The binder covered a largely helical surface of its target, a STAS domain-containing protein. That surface offered a nonpolar patch of alanine, phenylalanine, leucine and methionine, bordered by acidic side chains. The binder, a 69-residue minibinder, met it with the first two of its three helices.

Target sequence: MNQVRAQTRRQGDTAIIFVEGYLSGHSAGPLEDAFQEARGAEKILVVFREGDFLNSAGLAVLFDLILSAKEQGKGARIVEPSPHFRKVFRIMGLTEDIEIFETEEAALQGW

Starting binder sequence: SIELERRAYMARKYIKAYKEYKNDPEIVSKLKDAFNVVLERFEKEGEPYSEEFKEVIKEVKEILKIINQ

Modelled complex:
């Protein structure tokens, strides 16, 4: 019941990681596996849905995975689960490193 | 290591946010969770740490003590 799921889909040079359920620091394993599955891609897009929840421990794990990907020279973008998380991301200083979009369509433009 | 440098970078962002927003209970609650993840990840990387990393870890622990009062 507290399981997060993550599925990776390829679109050209981009791996799109769809996150479903509740992402927390304790439940981040499936997200970590999805990033490993996406290791061959040049660009990573993480997509959350409006009904998904993530706490700040989950955000911290996500940030760590994204920074690791960027260290490898990959592009990284996020589709936010809600506008509230964009504000939290900005306050925690994460928007300096990561572009956040309202929709998958917007996040993929120019990629 | 690159991973320790990344953890220290993340921790410094959270420390800066805490100092700026420490009077906002919602933000402080979120930072508490983030600090706990960072500490867990430092411990997984093992020892020894440089003095710089030890100072960052010490500061995170001090902040968590204040938050948990």
């Amino acid at each position: 019941m507290n399981q997060v799921r993550a599925q990776t889909r390829r679109q050209g040079d981009t791996a799109i990681i769809f996150v479903e359920g509740y992402l927390s620091g304790h439940s981040a394993g499936p997200l970590e596996d999805a990033f490993q599955e996406a290791r061959g891609a040049e660009k990573i897009l993480v997509v959350f849905r409006e009904g998904d929840f993530l706490n700040s421990a989950g955000l911290a794990v996500l940030f760590d995975l994204i920074l690791s990907a960027k260290e490898q020279g990959k592009g990284a973008r996020i589709v936010e689960p809600s506008p509230h998380f964009r504000k939290v991301f900005r306050i925690m200083g994460l928007t300096e490193d990561i572009e956040i979009f309202e929709t998958e369509e917007a996040a993929l433009q120019g990629w | 290591s690159i991973e320790l440098e990344r953890r220290a970078y993340m921790a410094r962002k959270y420390i800066k946010a805490y100092k700026e927003y420490k009077n906002d209970p919602e933000i402080v609650s979120k930072l508490k969770d983030a600090f706990n993840v960072v500490l867990e990840r430092f411990e997984k990387e093992g020892e020894p740490y440089s003095e710089e990393f030890k100072e960052v870890i010490k500061e995170v622990k001090e902040i968590l003590k204040i938050i948990n009062q």

In the starting model, binder helix 1 placed M10 and Y14 against target F63, while R6, R7 and K13 formed salt bridges to the target's acidic residues. From helix 2, K30, D33 and V37 covered the region around target S56 and A57, and R41 paired with target E32 and D64.

All structures, and all verdicts on whether a mutation helped, hurt or preserved binding, came from computation rather than measurement. Each variant was built from the best design so far, the incumbent, and compared with it.

## Variant 1: position 14

The mutation Y to F at position 14 was predicted to strengthen binding. In helix 1, the tyrosine had rested against target F63 and M92, and the phenylalanine kept those contacts while also reaching target A60. The side chains differ only by a hydroxyl group, which is costly to bury without a hydrogen-bond partner, so the plain ring probably suited this nonpolar patch better. The variant became the incumbent.

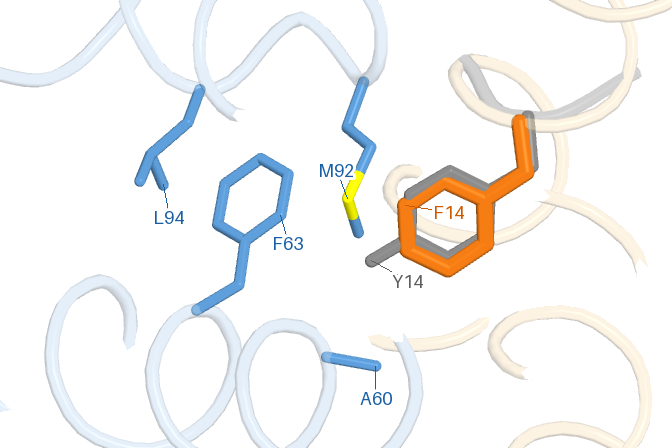
Y to F at position 14 beside target A60, F63, M92 and L94, with the old side chain in gray, the new one in orange and target residues in blue. Here and below, any dashes link polar atoms that lie close in one sampled model; the text counts only contacts that most of the models share.

## Variant 2: position 59

Changing E to K at position 59 left predicted binding about the same. This position lay in helix 3, and neither side chain made lasting contact with the target, which may be why even a charge reversal mattered little. The incumbent kept E59.

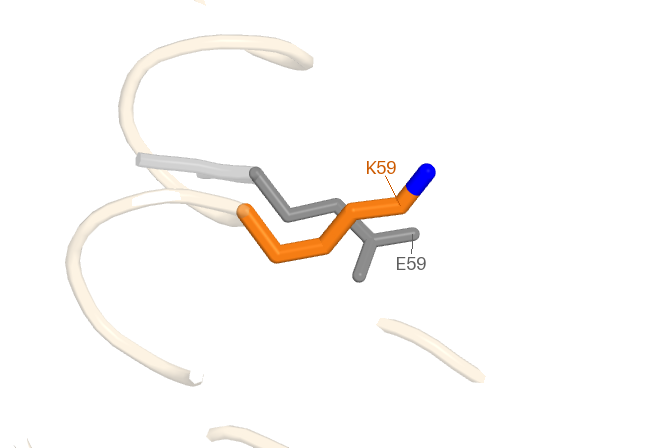
E to K at position 59, with no target residue near enough to draw.

## Variant 3: positions 30, 31 and 41

Together, K to M at position 30, L to A at position 31 and R to K at position 41 gave a predicted loss. All lay in helix 2. M30 preserved the hydrogen bond from its backbone to target S56 and the contact with target V88, while position 31 only grazed target M92 before and after.

The clearest change was at position 41. In the incumbent, the arginine had hydrogen-bonded to the backbone of target G25, paired with target E32 and leaned on target V61, whereas the lysine found no stable partner. This may have outweighed new contacts elsewhere, including a hydrogen bond from binder E26 to target H84, though no mutation was tested alone. The variant was dropped.

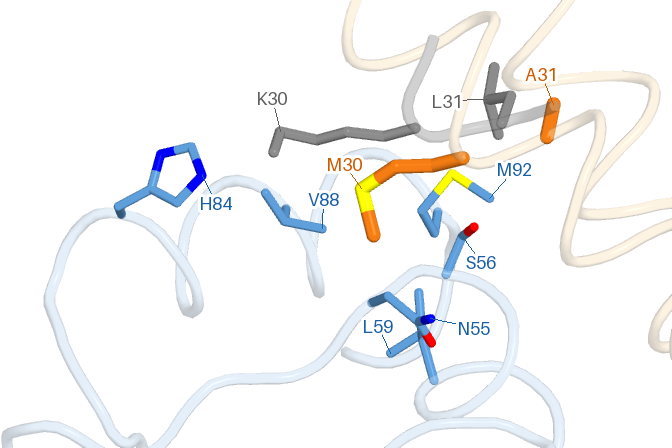
K to M at position 30 and L to A at position 31, near target S56, V88 and M92.

## Variant 4: positions 6 and 13

Combining R to K at position 6 with K to F at position 13 was predicted to weaken binding greatly. R6 had formed salt bridges with target D64 and E71. K13 had done so with target E96 and D97, and had also hydrogen-bonded to the backbone of target G93. The variant could not be placed reliably on the target, so its contacts were unknown. Phenylalanine has neither charge nor a side-chain hydrogen-bond donor, making it a plausible cause, but the shorter side chain at position 6 could also have contributed. The incumbent stood.

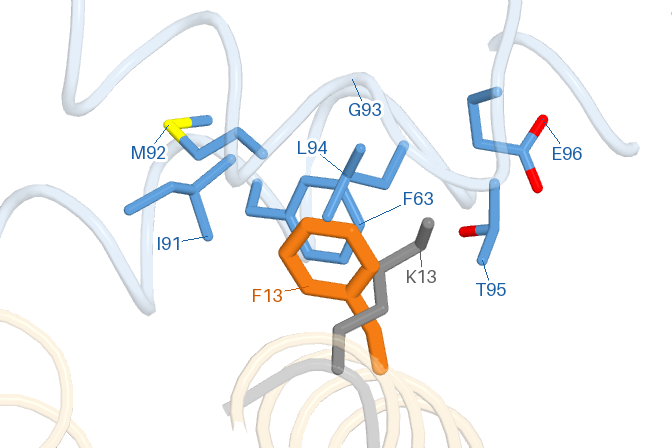
K to F at position 13, with target F63, G93 and E96 among its neighbours.

## Variant 5: positions 14 and 21

F to Y at position 14, paired with Y to R at position 21, produced a predicted loss. The restored tyrosine touched target M92 but gave up A60 and F63, and binder M10 also lost target A60. Farther along helix 1, R21 lay against target I91 as Y21 had. Variant 1 suggested that the returning hydroxyl explained at least part of the result. Neither mutation was kept.

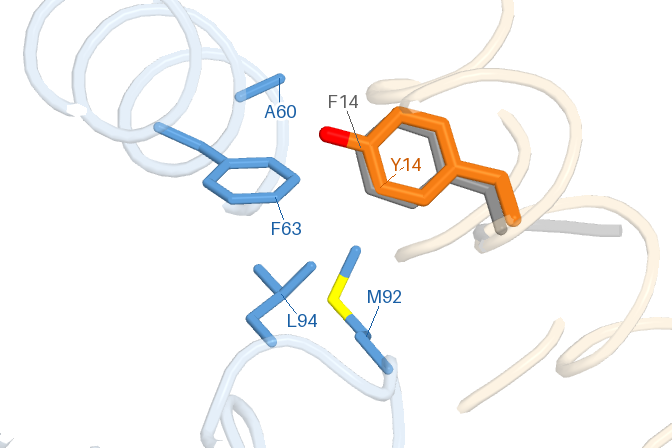
F to Y at position 14 among target A60, F63, M92 and L94.

## Variant 6: positions 13, 14 and 17

The mutations K to G at position 13, F to L at position 14 and A to E at position 17 brought a large predicted loss. No trustworthy arrangement of the complex emerged, leaving only the old contacts to reason from. Glycine removed the side chain that had paired with target E96 and D97, and it tends to destabilize helices. Leucine replaced the ring beside target F63, and glutamate put a charge where alanine had brushed the nonpolar target I91. Any of these could have hurt, and all were discarded.

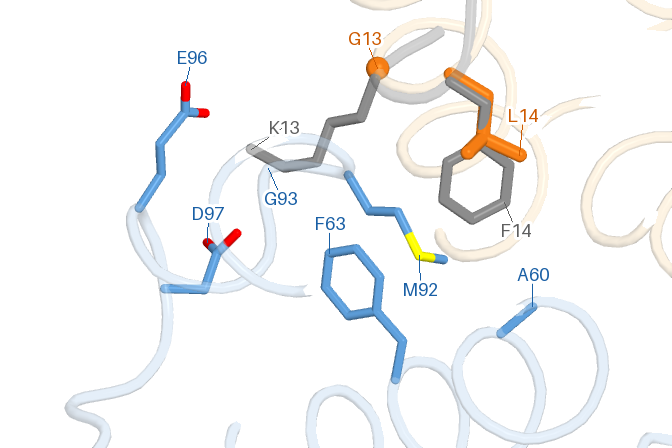
K to G at position 13 and F to L at position 14, overlaid on the incumbent's pose near target F63, M92, E96 and D97.

## Variant 7: positions 17, 41 and 43

A to V at position 17, R to K at position 41 and E to K at position 43 were together predicted to strengthen binding. Where A17 had only skimmed target I91, the larger valine settled against target M92, plausibly burying more nonpolar surface. K41 traded the arginine's contacts for a salt bridge with target D64. Position 43 stayed out of the interface, and binder F14 lost its contact with target A60.

The same lysine at position 41 had found no partner in variant 3, so its role seemed to depend on the surrounding sequence. The credit could not be divided, and all three mutations entered the incumbent.

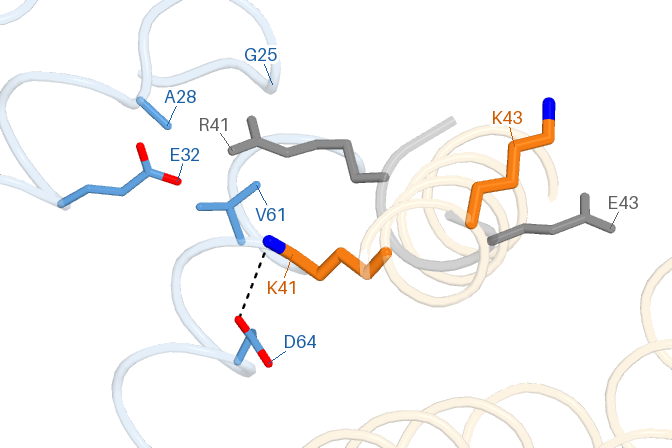
R to K at position 41 and E to K at position 43, shown with target G25, E32, V61 and D64.

## Variant 8: position 29

Predicted binding was essentially unchanged by S to N at position 29. Both residues are small and polar, and neither engaged the target steadily from this spot in helix 2. The serine stayed.

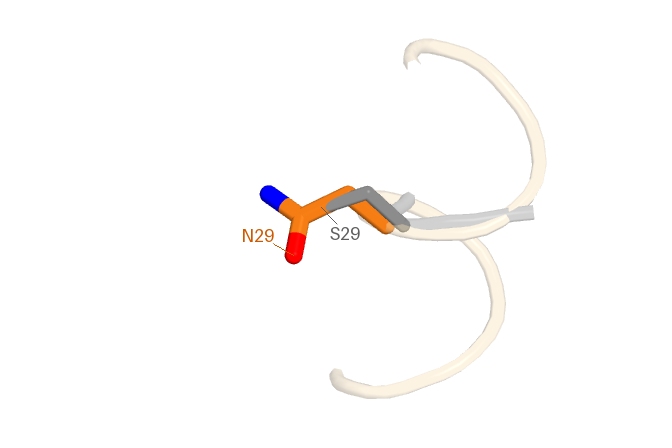
S to N at position 29, with no target residue within drawing distance.

## Variant 9: position 16

On its own, K to W at position 16 was predicted to weaken binding sharply. Neither residue held a persistent contact with the target, so the contacts did not explain the result. Losing a positive charge near target E96, or adding a bulky ring to helix 1, might have mattered. The incumbent retained K16.

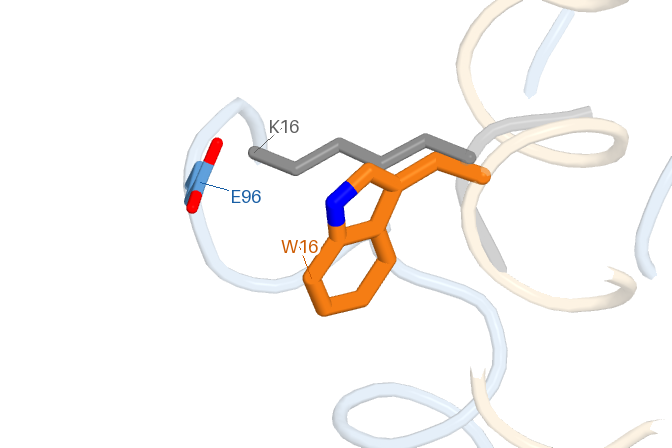
K to W at position 16, shown with target E96.

## Variant 10: positions 2, 6 and 33

This variant joined I to L at position 2, R to M at position 6 and D to E at position 33, and the result was a large predicted loss. Its modelled placement was too uncertain to yield contacts. In the incumbent, I2 had touched target E71 and D33 had touched target S56, and both replacements were chemically conservative. Methionine, however, could not reproduce the salt bridges from R6 to target D64 and E71, making it the likeliest cause, though an unproven one. Nothing was carried forward.

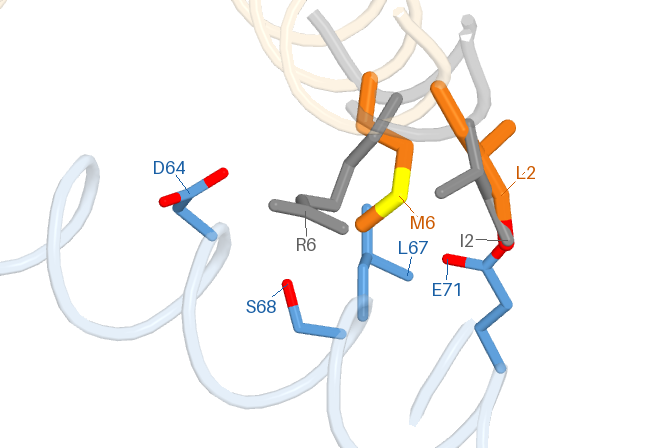
R to M at position 6 and I to L at position 2, beside target D64, L67, S68 and E71.

## Variant 11: positions 6, 9 and 30

R to F at position 6, Y to H at position 9 and K to N at position 30 were predicted to weaken binding severely. Again, the complex could not be modelled with confidence. Position 6 lost the charge that had complemented target D64 and E71. Position 9 lost the tyrosine that had lain on target L67 and hydrogen-bonded to D97, and position 30 lost the long side chain that had reached target V88. These effects could not be separated, and the incumbent remained.

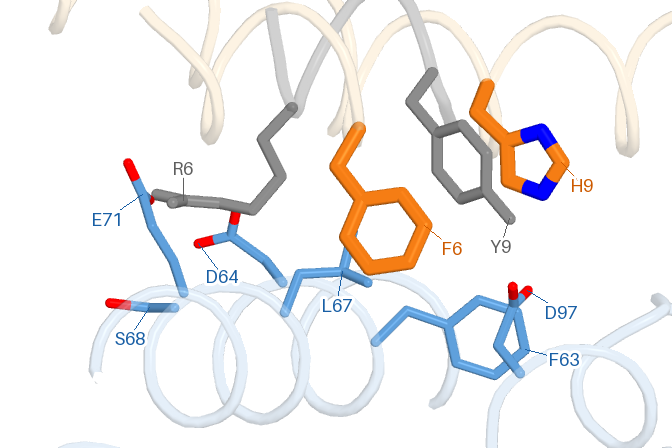
R to F at position 6 and Y to H at position 9, near target D64, L67, E71 and D97.

## Variant 12: positions 13 and 27

With K to H at position 13 and I to M at position 27, the design showed a large predicted loss. H13 still lay against target F63 and G93 and hydrogen-bonded to the target backbone, now at M92 as well as G93, but the salt bridges to target E96 and D97 were gone. M27, in helix 2, kept the contact with target I91. Histidine is shorter than lysine and mostly uncharged at neutral pH, so the missing charge pairing was the most plausible explanation. The variant was set aside.

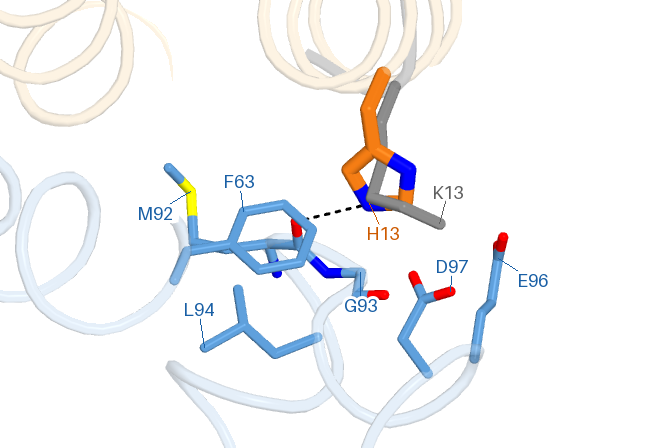
K to H at position 13 amid target F63, M92, G93, E96 and D97.

## Variant 13: positions 31, 58 and 68

L to A at position 31, K to E at position 58 and N to D at position 68 yielded a predicted gain. By this stage L31 sat against target M92. The alanine hardly reached that residue, but neighbouring binder K30 now made contact with it. The other mutations made helix 3 more negative without any steady contact with the target. Local repacking or a change within the binder may have helped, but the contacts gave no clear answer. All three were adopted.

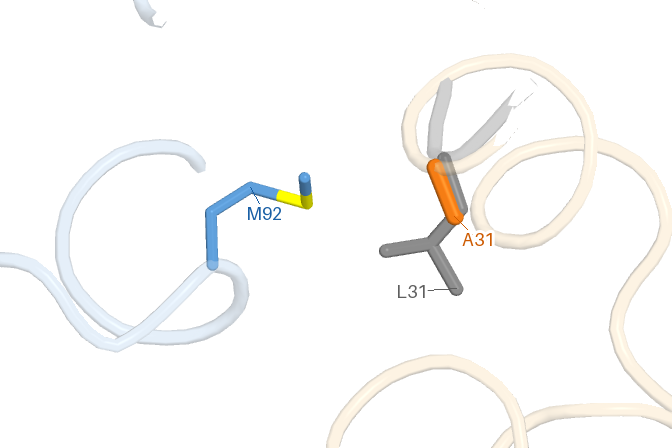
L to A at position 31 next to target M92.

## Variant 14: positions 5 and 35

The pair E to A at position 5 and F to L at position 35 was predicted to strengthen binding. Located in helices 1 and 2 respectively, neither position consistently touched the target before or after, so contacts could not account for the gain. Alanine favors helices and might have steadied the stretch carrying R6. This variant became the incumbent.

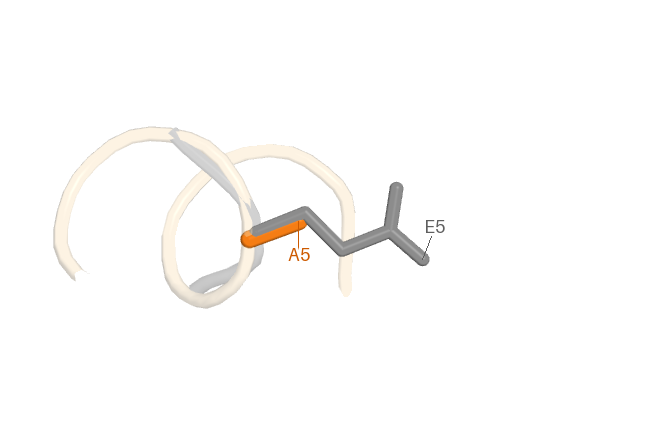
E to A at position 5, with no target residue close enough to show.

## Variant 15: positions 14 and 21

F to Y at position 14, this time with Y to L at position 21, led to a large predicted loss. The incumbent's F14 now contacted target L59, A60, F63 and M92, and tyrosine kept all but L59. L21 made only glancing contact with target I91, where the larger Y21 had rested. Poorer nonpolar packing at both positions probably contributed, and neither mutation was retained.

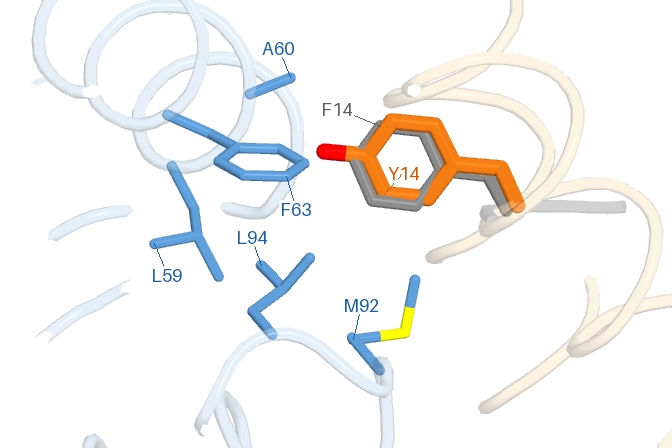
F to Y at position 14, surrounded by target L59, A60, F63, M92 and L94.

## Variant 16: positions 9, 30 and 37

Y to L at position 9, K to F at position 30 and V to L at position 37 were predicted to weaken binding greatly. F30 kept the lysine's contacts and added target N55 and L59, while position 37 exchanged target A57 for V61. However, L9 lost both the packing against target L67 and the hydrogen bond to target D97. Binder K13 also lost its hydrogen bond to target G93, and binder F14 no longer reached target L59. Broader contact on helix 2 apparently did not offset the losses on helix 1. The incumbent was unchanged.

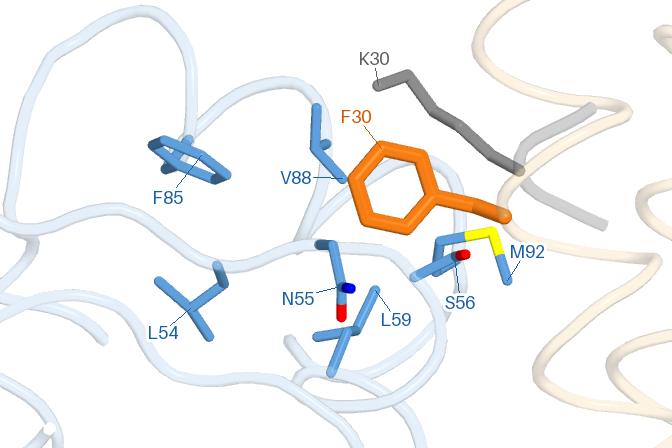
K to F at position 30, near target N55, S56, L59, V88 and M92.

## The final design

Variant 14 was the best design overall, with a large predicted gain over the start. It combined the mutations of variants 1, 7, 13 and 14.

Final binder sequence: SIELARRAYMARKFIKVYKEYKNDPEIVSKAKDALNVVLEKFKKEGEPYSEEFKEVIEEVKEILKIIDQ

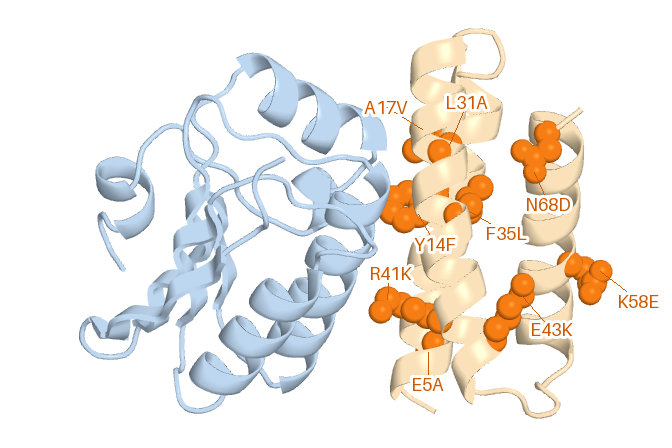
The whole final complex, with the target in pale blue, the binder in pale orange and side chains that differ from the start as orange spheres.

The predictions favored a binder that covered the target's nonpolar patch and met its acidic border with long, positively charged side chains. On the patch, the firmest evidence was for phenylalanine over tyrosine at binder position 14. Binder M10, V17 and V37 added nonpolar contact, Y21 and I27 covered target I91, and K30 lay along target S56, V88 and M92.

At the border, the favored design paired binder R6 with target D64 and E71, binder K13 with target E96 and D97, and binder K41 with target D64. Binder Y9 supplied a ring for target L67 and a hydrogen bond to target D97.

The predictions argued against replacing binder R6, Y9 or K13, since every such variant fared far worse, although each also carried other mutations. They likewise disfavored tyrosine at position 14 and tryptophan at position 16, and gave no support to exchanging the aromatic ring at position 21 for arginine or leucine.